Engineer: The target is a YdhR family protein from Brenneria: MAYLLQVTYRPSARQLGSTRAETFQLAQKINKIDGLIAKIWMSDPQAGLRGGTYLFDDRAHAEAWRDEVMRARTEEGATDMQAHIFEVLDDFTALTWNTPRSWVK

The starting nanobody, numbered sequentially along the chain, is: EVQLVESGGGLVQPGGSLRLSCAASGYISNLIFMGWYRQAPGKGREFVAAILRSGSTSYADSVKGRFTISRDNSKNTVYLQMNSLRAEDTAVYYCAAGDPDEYYPGYWGQGTQVTVSS

Here is the predicted structure of the unmutated complex.
């Protein structure tokens, strides 16, 4: 059974100023998180929001990352942090799963 | 397309001050971020300071209390006031900017040299 962690926040100027190289290094670190299956990176700069939706193999791994990411983004200056954990409904998710074409090429 | 032009660099004694300017031109209506980075010889480019369209600012720990970033919205120009300069502040200073379509800053100036030397 998979669990989904959804995080959103208002990024600081420092976070908006992260370079491509720094973002790549962060992505490599995130890819090593215990239990992580996937991360969807999210941005809505017109609304002033960033975030991530993370898929984990169990709830304990999702909770551990929730606590760490809330601390880390806040230390970097983010505000309006929100985090929610959901159980994934595997059967309906599988029926409605389509990979964006830009991701398979 | 956005063009960024830095100015105000130069040679200054330790303890002195300089004011850098970064003028943005071109397709600038969507810029949400402007900031300053620096690169010393043999080192990687590092964050110095940034300002958002909202007026919110961030500073690297090494420059807090000594450097101030500000923006003149009417001129689309960002300033970096550098006070109490030290030898370790010697670097090429680059202006960068970002728009909503980019996750990280996509526009960079050519840089201006700041040298702090007795």
């Amino acid at each position: 059974m998979a669990y989904l962690l959804q995080v959103t926040y208002r990024p600081s100027a420092r976070q908006l100023g992260s370079t491509r190289a720094e973002t790549f290094q962060l992505a490599q670190k995130i890819n090593k998180i215990d239990g992580l299956i996937a991360k969807i990176w999210m941005s809505d700069p017109q609304a002033g929001l960033r975030g991530g939706t993370y898929l984990f193999d169990d709830r304990a791994h999702a909770e551990a990352w929730r606590d760490e990411v809330m601390r880390a983004r806040t230390e970097e200056g983010a505000t309006d942090m929100q985090a929610h954990i959901f159980e994934v409904l595997d059967d309906f998710t599988a029926l409605t799963w389509n990979t964006p074409r830009s991701w398979v090429k | 397309e956005v063009q960024l032009v830095e100015s105000g660099g130069g040679l200054v004694q330790p303890g002195g001050s300089l004011r850098l300017s970064c003028a943005a031109s071109g397709y600038i209506s969507n810029l949400i971020f402007m900031g300053w980075y620096r690169q010393a010889p043999g080192k990687g480019r590092e964050f110095v300071a940034a300002i958002l369209r909202s007026g919110s600012t961030s500073y690297a720990d090494s420059v807090k209390g000594r450097f101030t970033i500000s923006r003149d919205n009417s001129k689309n120009t960002v300033y970096l006031q550098m006070n109490s300069l030290r030898a370790e502040d010697t670097a090429v200073y680059y202006c960068a900017a970002g728009d909503p379509d980019e996750y990280y800053p996509g526009y960079w100036g050519q840089g201006t040299q700041v040298t702090v030397s007795s």

Analyst: All structures and outcomes here are predicted by a model rather than measured, so real binding may differ.

Engineer: What does Ser58Thr do in the binder's CDR2?

Analyst: It comes out far behind the starting design in the prediction. Ser58 rests against the target's Ala13 and Arg14 and hydrogen bonds to the Arg14 backbone. With threonine, the model finds no reliable placement for the binder. The hydroxyl is still available, so the added methyl branch may be crowding the target's helix.

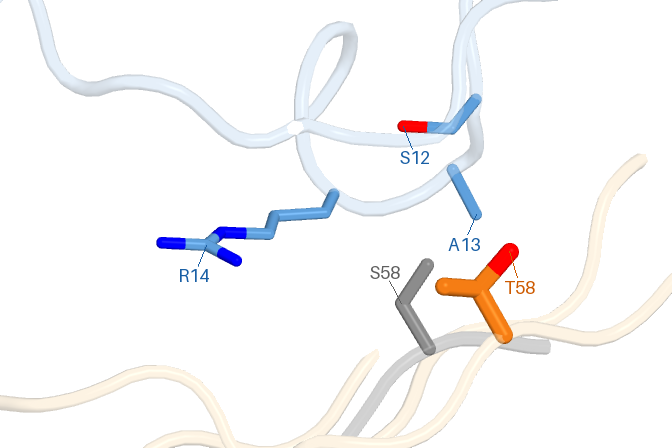
Ser58Thr beside the target's Ala13 and Arg14, with the old side chain gray, the new one orange and target residues blue. Only one of the repeated predictions is pictured each time, with dashes for its possible hydrogen bonds; the text goes by what most predictions agree on, which may be fewer bonds.

Engineer: And Tyr103Ser, in CDR3?

Analyst: The modelled interaction gets much weaker. Tyr103 lies against the target's Thr23, Trp41, Ser43 and Arg50, and its backbone hydrogen bonds to Arg50. The mutant has no dependable binding position. Serine could offer the same backbone bond, which suggests that losing the ring is what hurts.

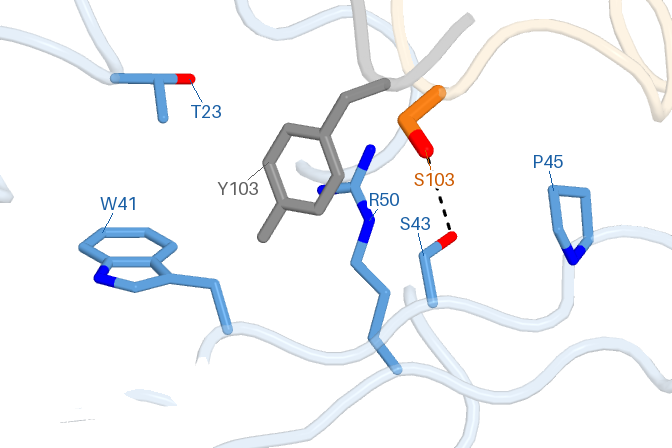
Tyr103Ser with the target's Thr23, Trp41, Ser43 and Arg50.

Engineer: What about its neighbor, with Tyr104Ile?

Analyst: The predicted effect is strongly negative. Tyr104 covers the target's Thr19 and Arg20 and hydrogen bonds to Arg20, whereas isoleucine leaves the docking uncertain. A branched aliphatic group is probably a poor substitute for a flat ring beside an arginine.

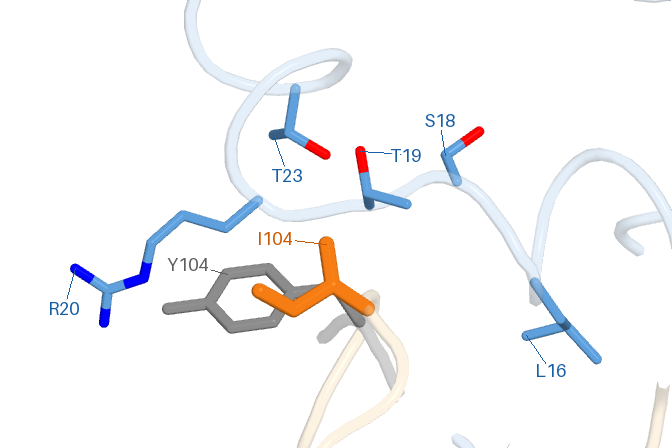
Tyr104Ile, overlaid on the earlier pose, near the target's Thr19 and Arg20.

Engineer: How does Tyr104Val fare?

Analyst: It also falls far behind in the prediction, with no trustworthy complex. Valine is shorter still and presumably cannot span the target's Thr19 and Arg20 as tyrosine does. Being hydrophobic does not seem to be enough here.

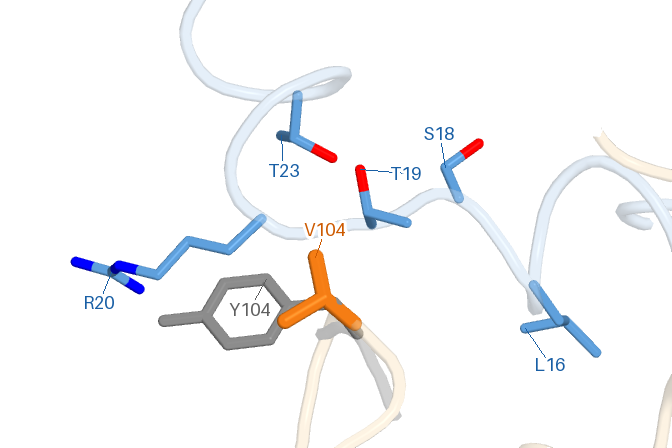
Tyr104Val with the target's Thr19, Arg20 and Thr23.

Engineer: Back in CDR2, what happens with Ser58Asp?

Analyst: The predicted effect is about neutral, so the starting design remains the incumbent. Aspartate keeps serine's contact with the target's Arg14 and the backbone hydrogen bond, but loses Ala13. The binder's Pro100 also parts from the target's Pro45. A negative charge near arginine might offset those losses, although no salt bridge appears.

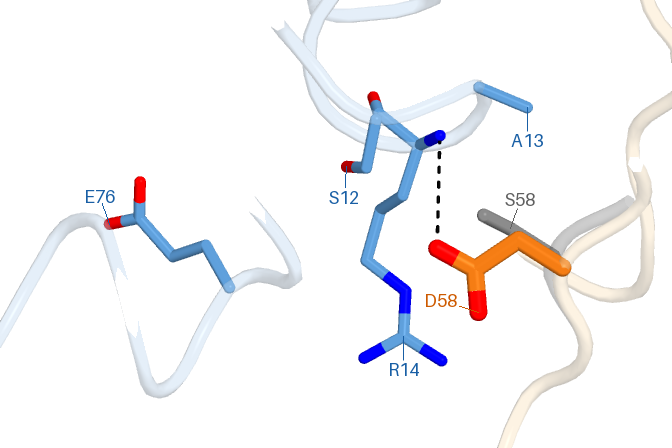
Ser58Asp with the target's Ala13, Arg14 and Glu76.

Engineer: What does Pro105His do in CDR3?

Analyst: The modelled interaction weakens sharply. Pro105 sits against the target's Gly17, and with histidine the binder has no well-defined place. Glycine allows a close approach that a larger side chain may obstruct, and proline's rigidity may also help shape the loop.

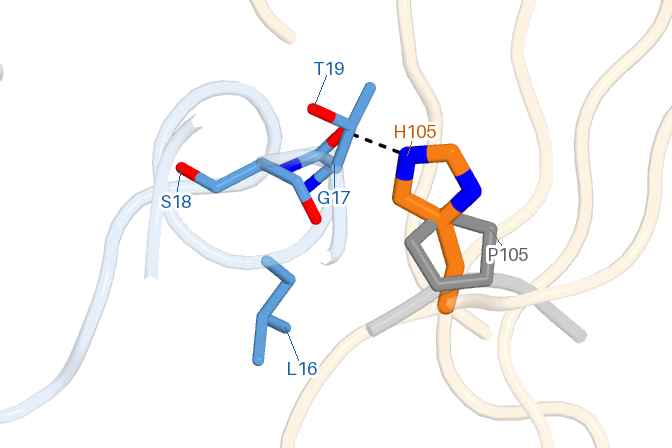
Pro105His near the target's Leu16, Gly17 and Ser18.

Engineer: And Ser58Ala?

Analyst: That mutant comes out ahead in the prediction and becomes the incumbent. Alanine still touches the target's Ala13 and Arg14, while giving up the hydrogen bond to the Arg14 backbone. That bond is evidently dispensable. A methyl group may simply fit well, without the cost of stripping water from a hydroxyl.

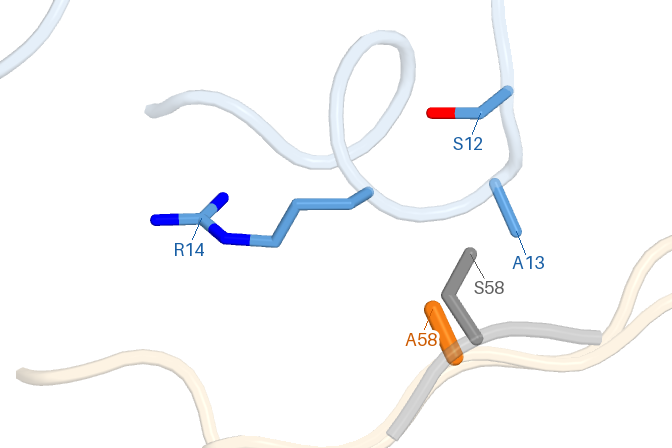
Ser58Ala beside the target's Ser12, Ala13 and Arg14.

Engineer: With Ala58 in place, what about Tyr104Glu?

Analyst: The predicted effect is large and negative. In the incumbent, Tyr104 lies against the target's Thr19 and Arg20, now without its hydrogen bond. Glutamate touches Arg20 and bonds to its backbone but loses Thr19, while the binder's Tyr37 gains contact with the target's Gly17. These additions apparently cannot replace the ring's broad surface.

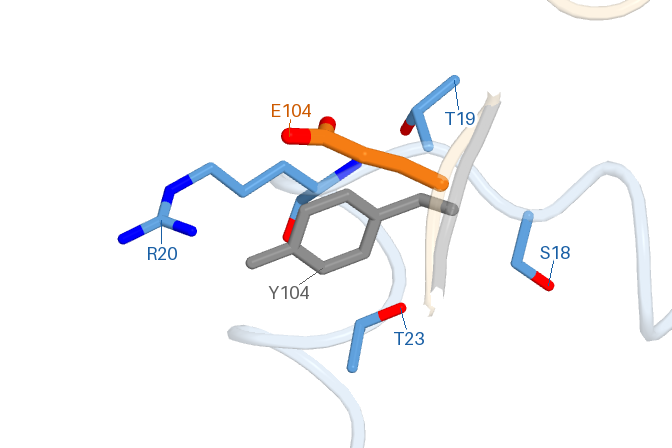
Tyr104Glu with the target's Thr19, Arg20 and Thr23.

Engineer: How does Leu52Tyr do in CDR2?

Analyst: It lands far behind the incumbent in the prediction. Leu52 nestles against the target's Ala13 and Leu16, a nonpolar patch on a helix. With tyrosine the model cannot settle on an arrangement, possibly because the long, rigid side chain has too little room.

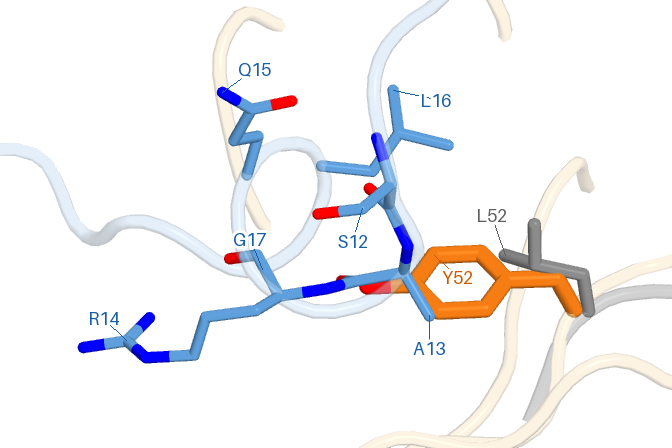
Leu52Tyr, overlaid on the earlier pose, near the target's Ala13 and Leu16.

Engineer: What about Phe33His, in CDR1?

Analyst: The modelled interaction becomes far weaker. Phe33 covers the target's Leu16 and Gly17, and the histidine mutant cannot be positioned with confidence. Its ring is smaller and more polar, which likely suits a leucine side chain poorly.

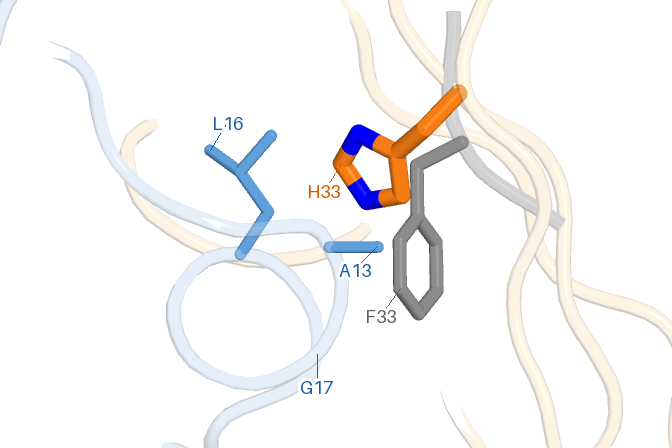
Phe33His with the target's Ala13, Leu16 and Gly17.

Engineer: And Leu52Thr?

Analyst: It comes out about level in the prediction, and the incumbent keeps Leu52. Threonine holds on to the target's Ala13 but no longer reaches Leu16. Elsewhere, the binder's Tyr104 regains its hydrogen bond to the target's Arg20, which may compensate. Position 52 seems to tolerate shrinking better than growing.

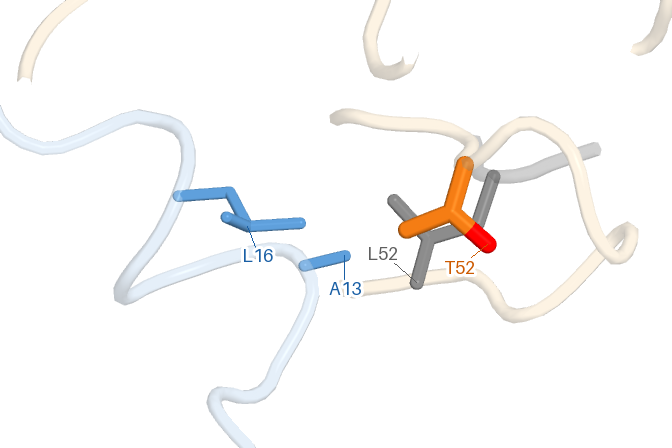
Leu52Thr beside the target's Ala13 and Leu16.

Engineer: What does Ala58Leu do?

Analyst: Its predicted effect is heavily negative. Alanine's contacts with the target's Ala13 and Arg14 give way to an unresolved binding mode. Together with threonine, this suggests a tight spot that resists extra nonpolar bulk, although it accommodates aspartate, perhaps helped by the nearby arginine.

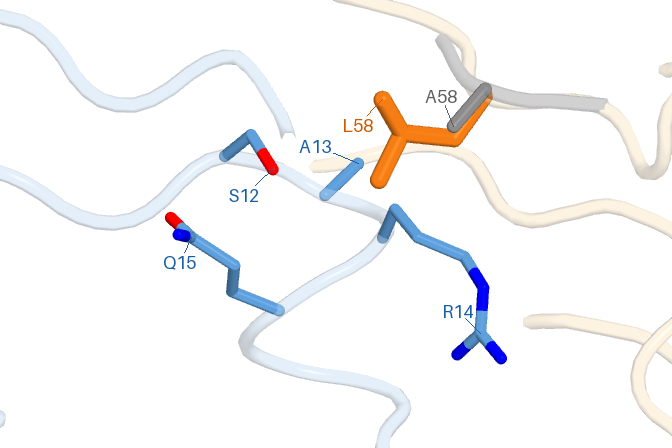
Ala58Leu, overlaid on the earlier pose, near the target's Ala13 and Arg14.

Engineer: How about Tyr104Phe?

Analyst: The modelled interaction gets stronger, making this the new incumbent. Phenylalanine keeps the target's Thr19 and Arg20 and adds Thr23. The binder's Tyr37 gains contact with the target's Gly17, while the binder's Tyr103 lets go of Thr23 and Trp41. The ring seems to be the useful part at 104, and removing the hydroxyl may let it seat better.

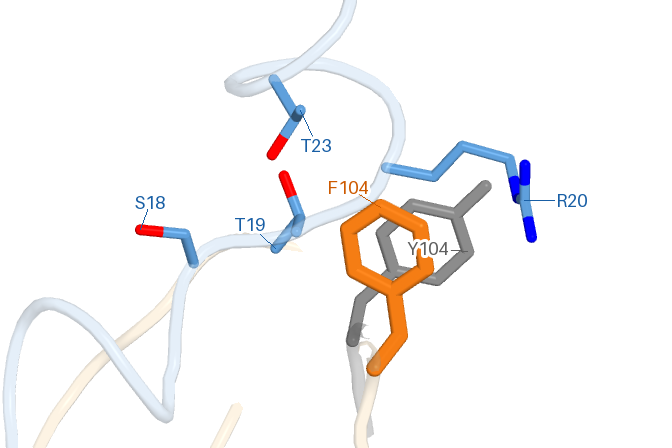
Tyr104Phe with the target's Thr19, Arg20 and Thr23.

Engineer: With Phe104 carried forward, what happens with Tyr103Arg?

Analyst: The prediction puts it far behind. Tyr103 now rests on the target's Ser43 and Arg50 and still bonds to Arg50 through its backbone. Arginine yields no convincing complex. It removes the aromatic ring and brings a positive charge toward Arg50, and either could contribute.

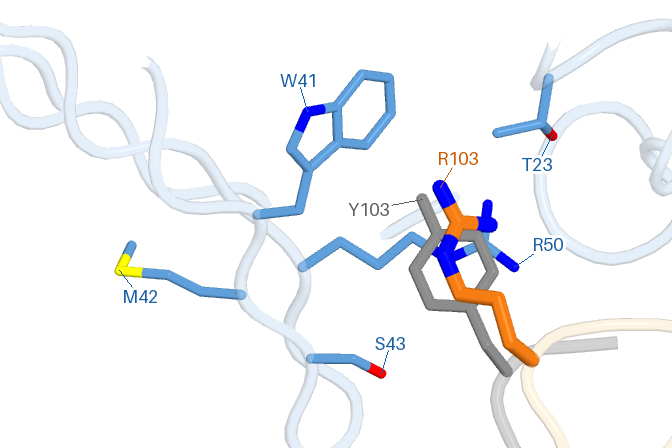
Tyr103Arg near the target's Trp41, Ser43 and Arg50.

Engineer: And Tyr103His?

Analyst: The predicted effect is again strongly negative, with the binder's location left in doubt. Histidine supplies a ring, but perhaps one too small or polar to cover the target's Ser43 and Arg50 as tyrosine does. All the substitutions at 103 fit a need for a large aromatic face against these strand residues.

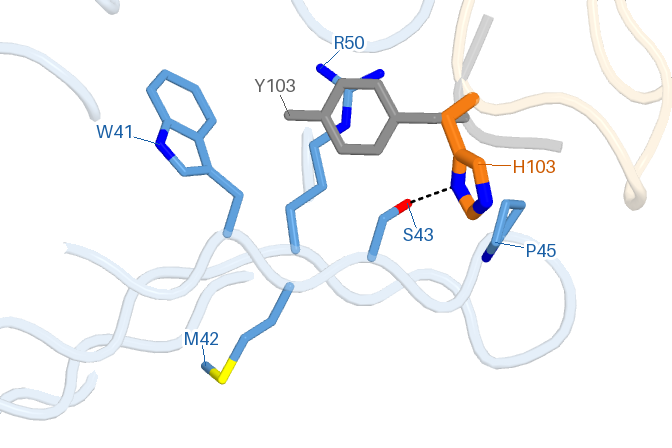
Tyr103His with the target's Ser43, Pro45 and Arg50.

Engineer: What does Gly98Lys do in CDR3?

Analyst: It comes out ahead in the prediction and takes over as the incumbent. Glycine has no lasting contact with the target, whereas lysine reaches Leu16, plausibly through its hydrocarbon stem. Its positive charge sits near the target's Arg50, which is normally unfavorable, and the binder's Tyr37 loses the extra packing against Gly17. The Leu16 contact may outweigh both, though the contacts alone do not establish that.

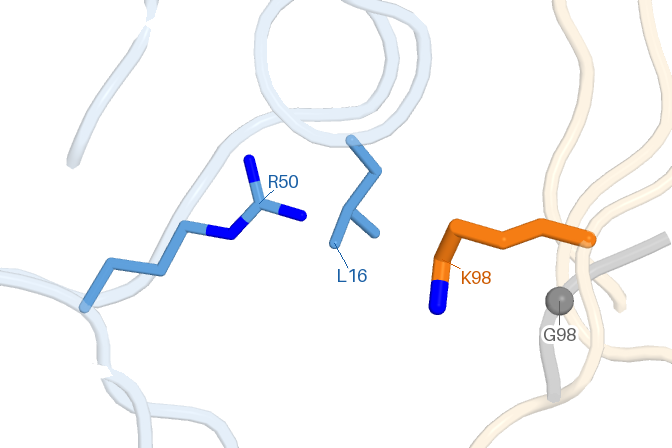
Gly98Lys with the target's Leu16 and Arg50.

Engineer: On that background, what about Phe104Glu?

Analyst: The modelled interaction gets much weaker, and Phe104 stays. Glutamate still touches the target's Thr19 and Arg20 and even forms a salt bridge with Arg20, but it loses Thr23. As with Tyr104Glu, a polar bond appears to be a poor trade for aromatic packing.

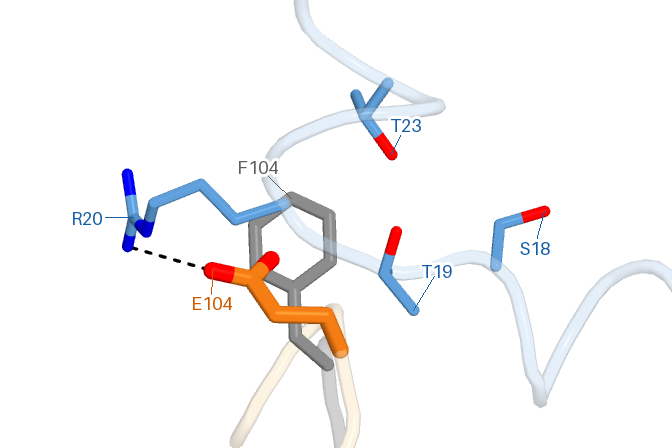
Phe104Glu near the target's Thr19, Arg20 and Thr23.

Engineer: Which design is best overall?

Analyst: The one combining Ser58Ala, Tyr104Phe and Gly98Lys. It comes out far ahead of the start in the prediction, with a confidently modelled interface.

Its sequence is: EVQLVESGGGLVQPGGSLRLSCAASGYISNLIFMGWYRQAPGKGREFVAAILRSGSTAYADSVKGRFTISRDNSKNTVYLQMNSLRAEDTAVYYCAAKDPDEYFPGYWGQGTQVTVSS

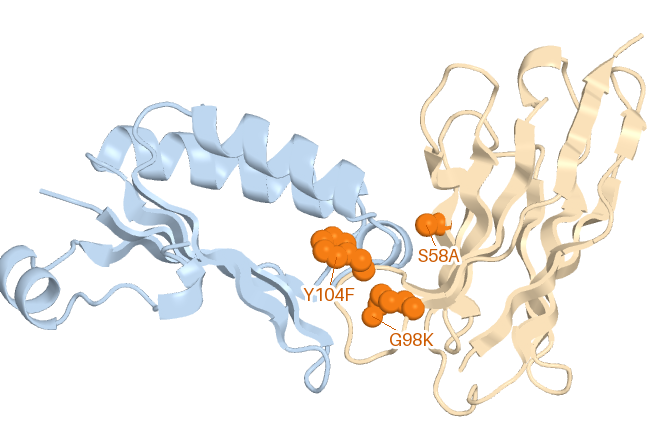
The whole final complex, with the target pale blue, the binder pale orange and side chains that differ from the start as orange spheres.

Engineer: What does this target want from a binder?

Analyst: The predictions favor close, largely nonpolar coverage of the target from Ala13 to Thr23, extending to Ser43 and Arg50. In the binder's CDR3, that means tyrosine at 103 against Ser43 and Arg50, phenylalanine at 104 across Thr19, Arg20 and Thr23, and proline at 105 against Gly17. Lysine at 98 and phenylalanine at 33 both meet the target's Leu16. In CDR2, tiny alanine is preferred at 58, beside the target's Ala13 and Arg14, while 52 accepts leucine or threonine.

The binder's Tyr37 bonds to the target's Gly17 backbone and joins Trp108 against Thr19, while its Phe47 meets Arg14 and its Ala50 meets Ala13. These positions are not varied, so their preferences remain open.

The predictions argue against threonine or leucine at 58, tyrosine at 52, histidine at 33 or 105, and giving up the large aromatic rings at 103 and 104, even when a salt bridge is offered in exchange.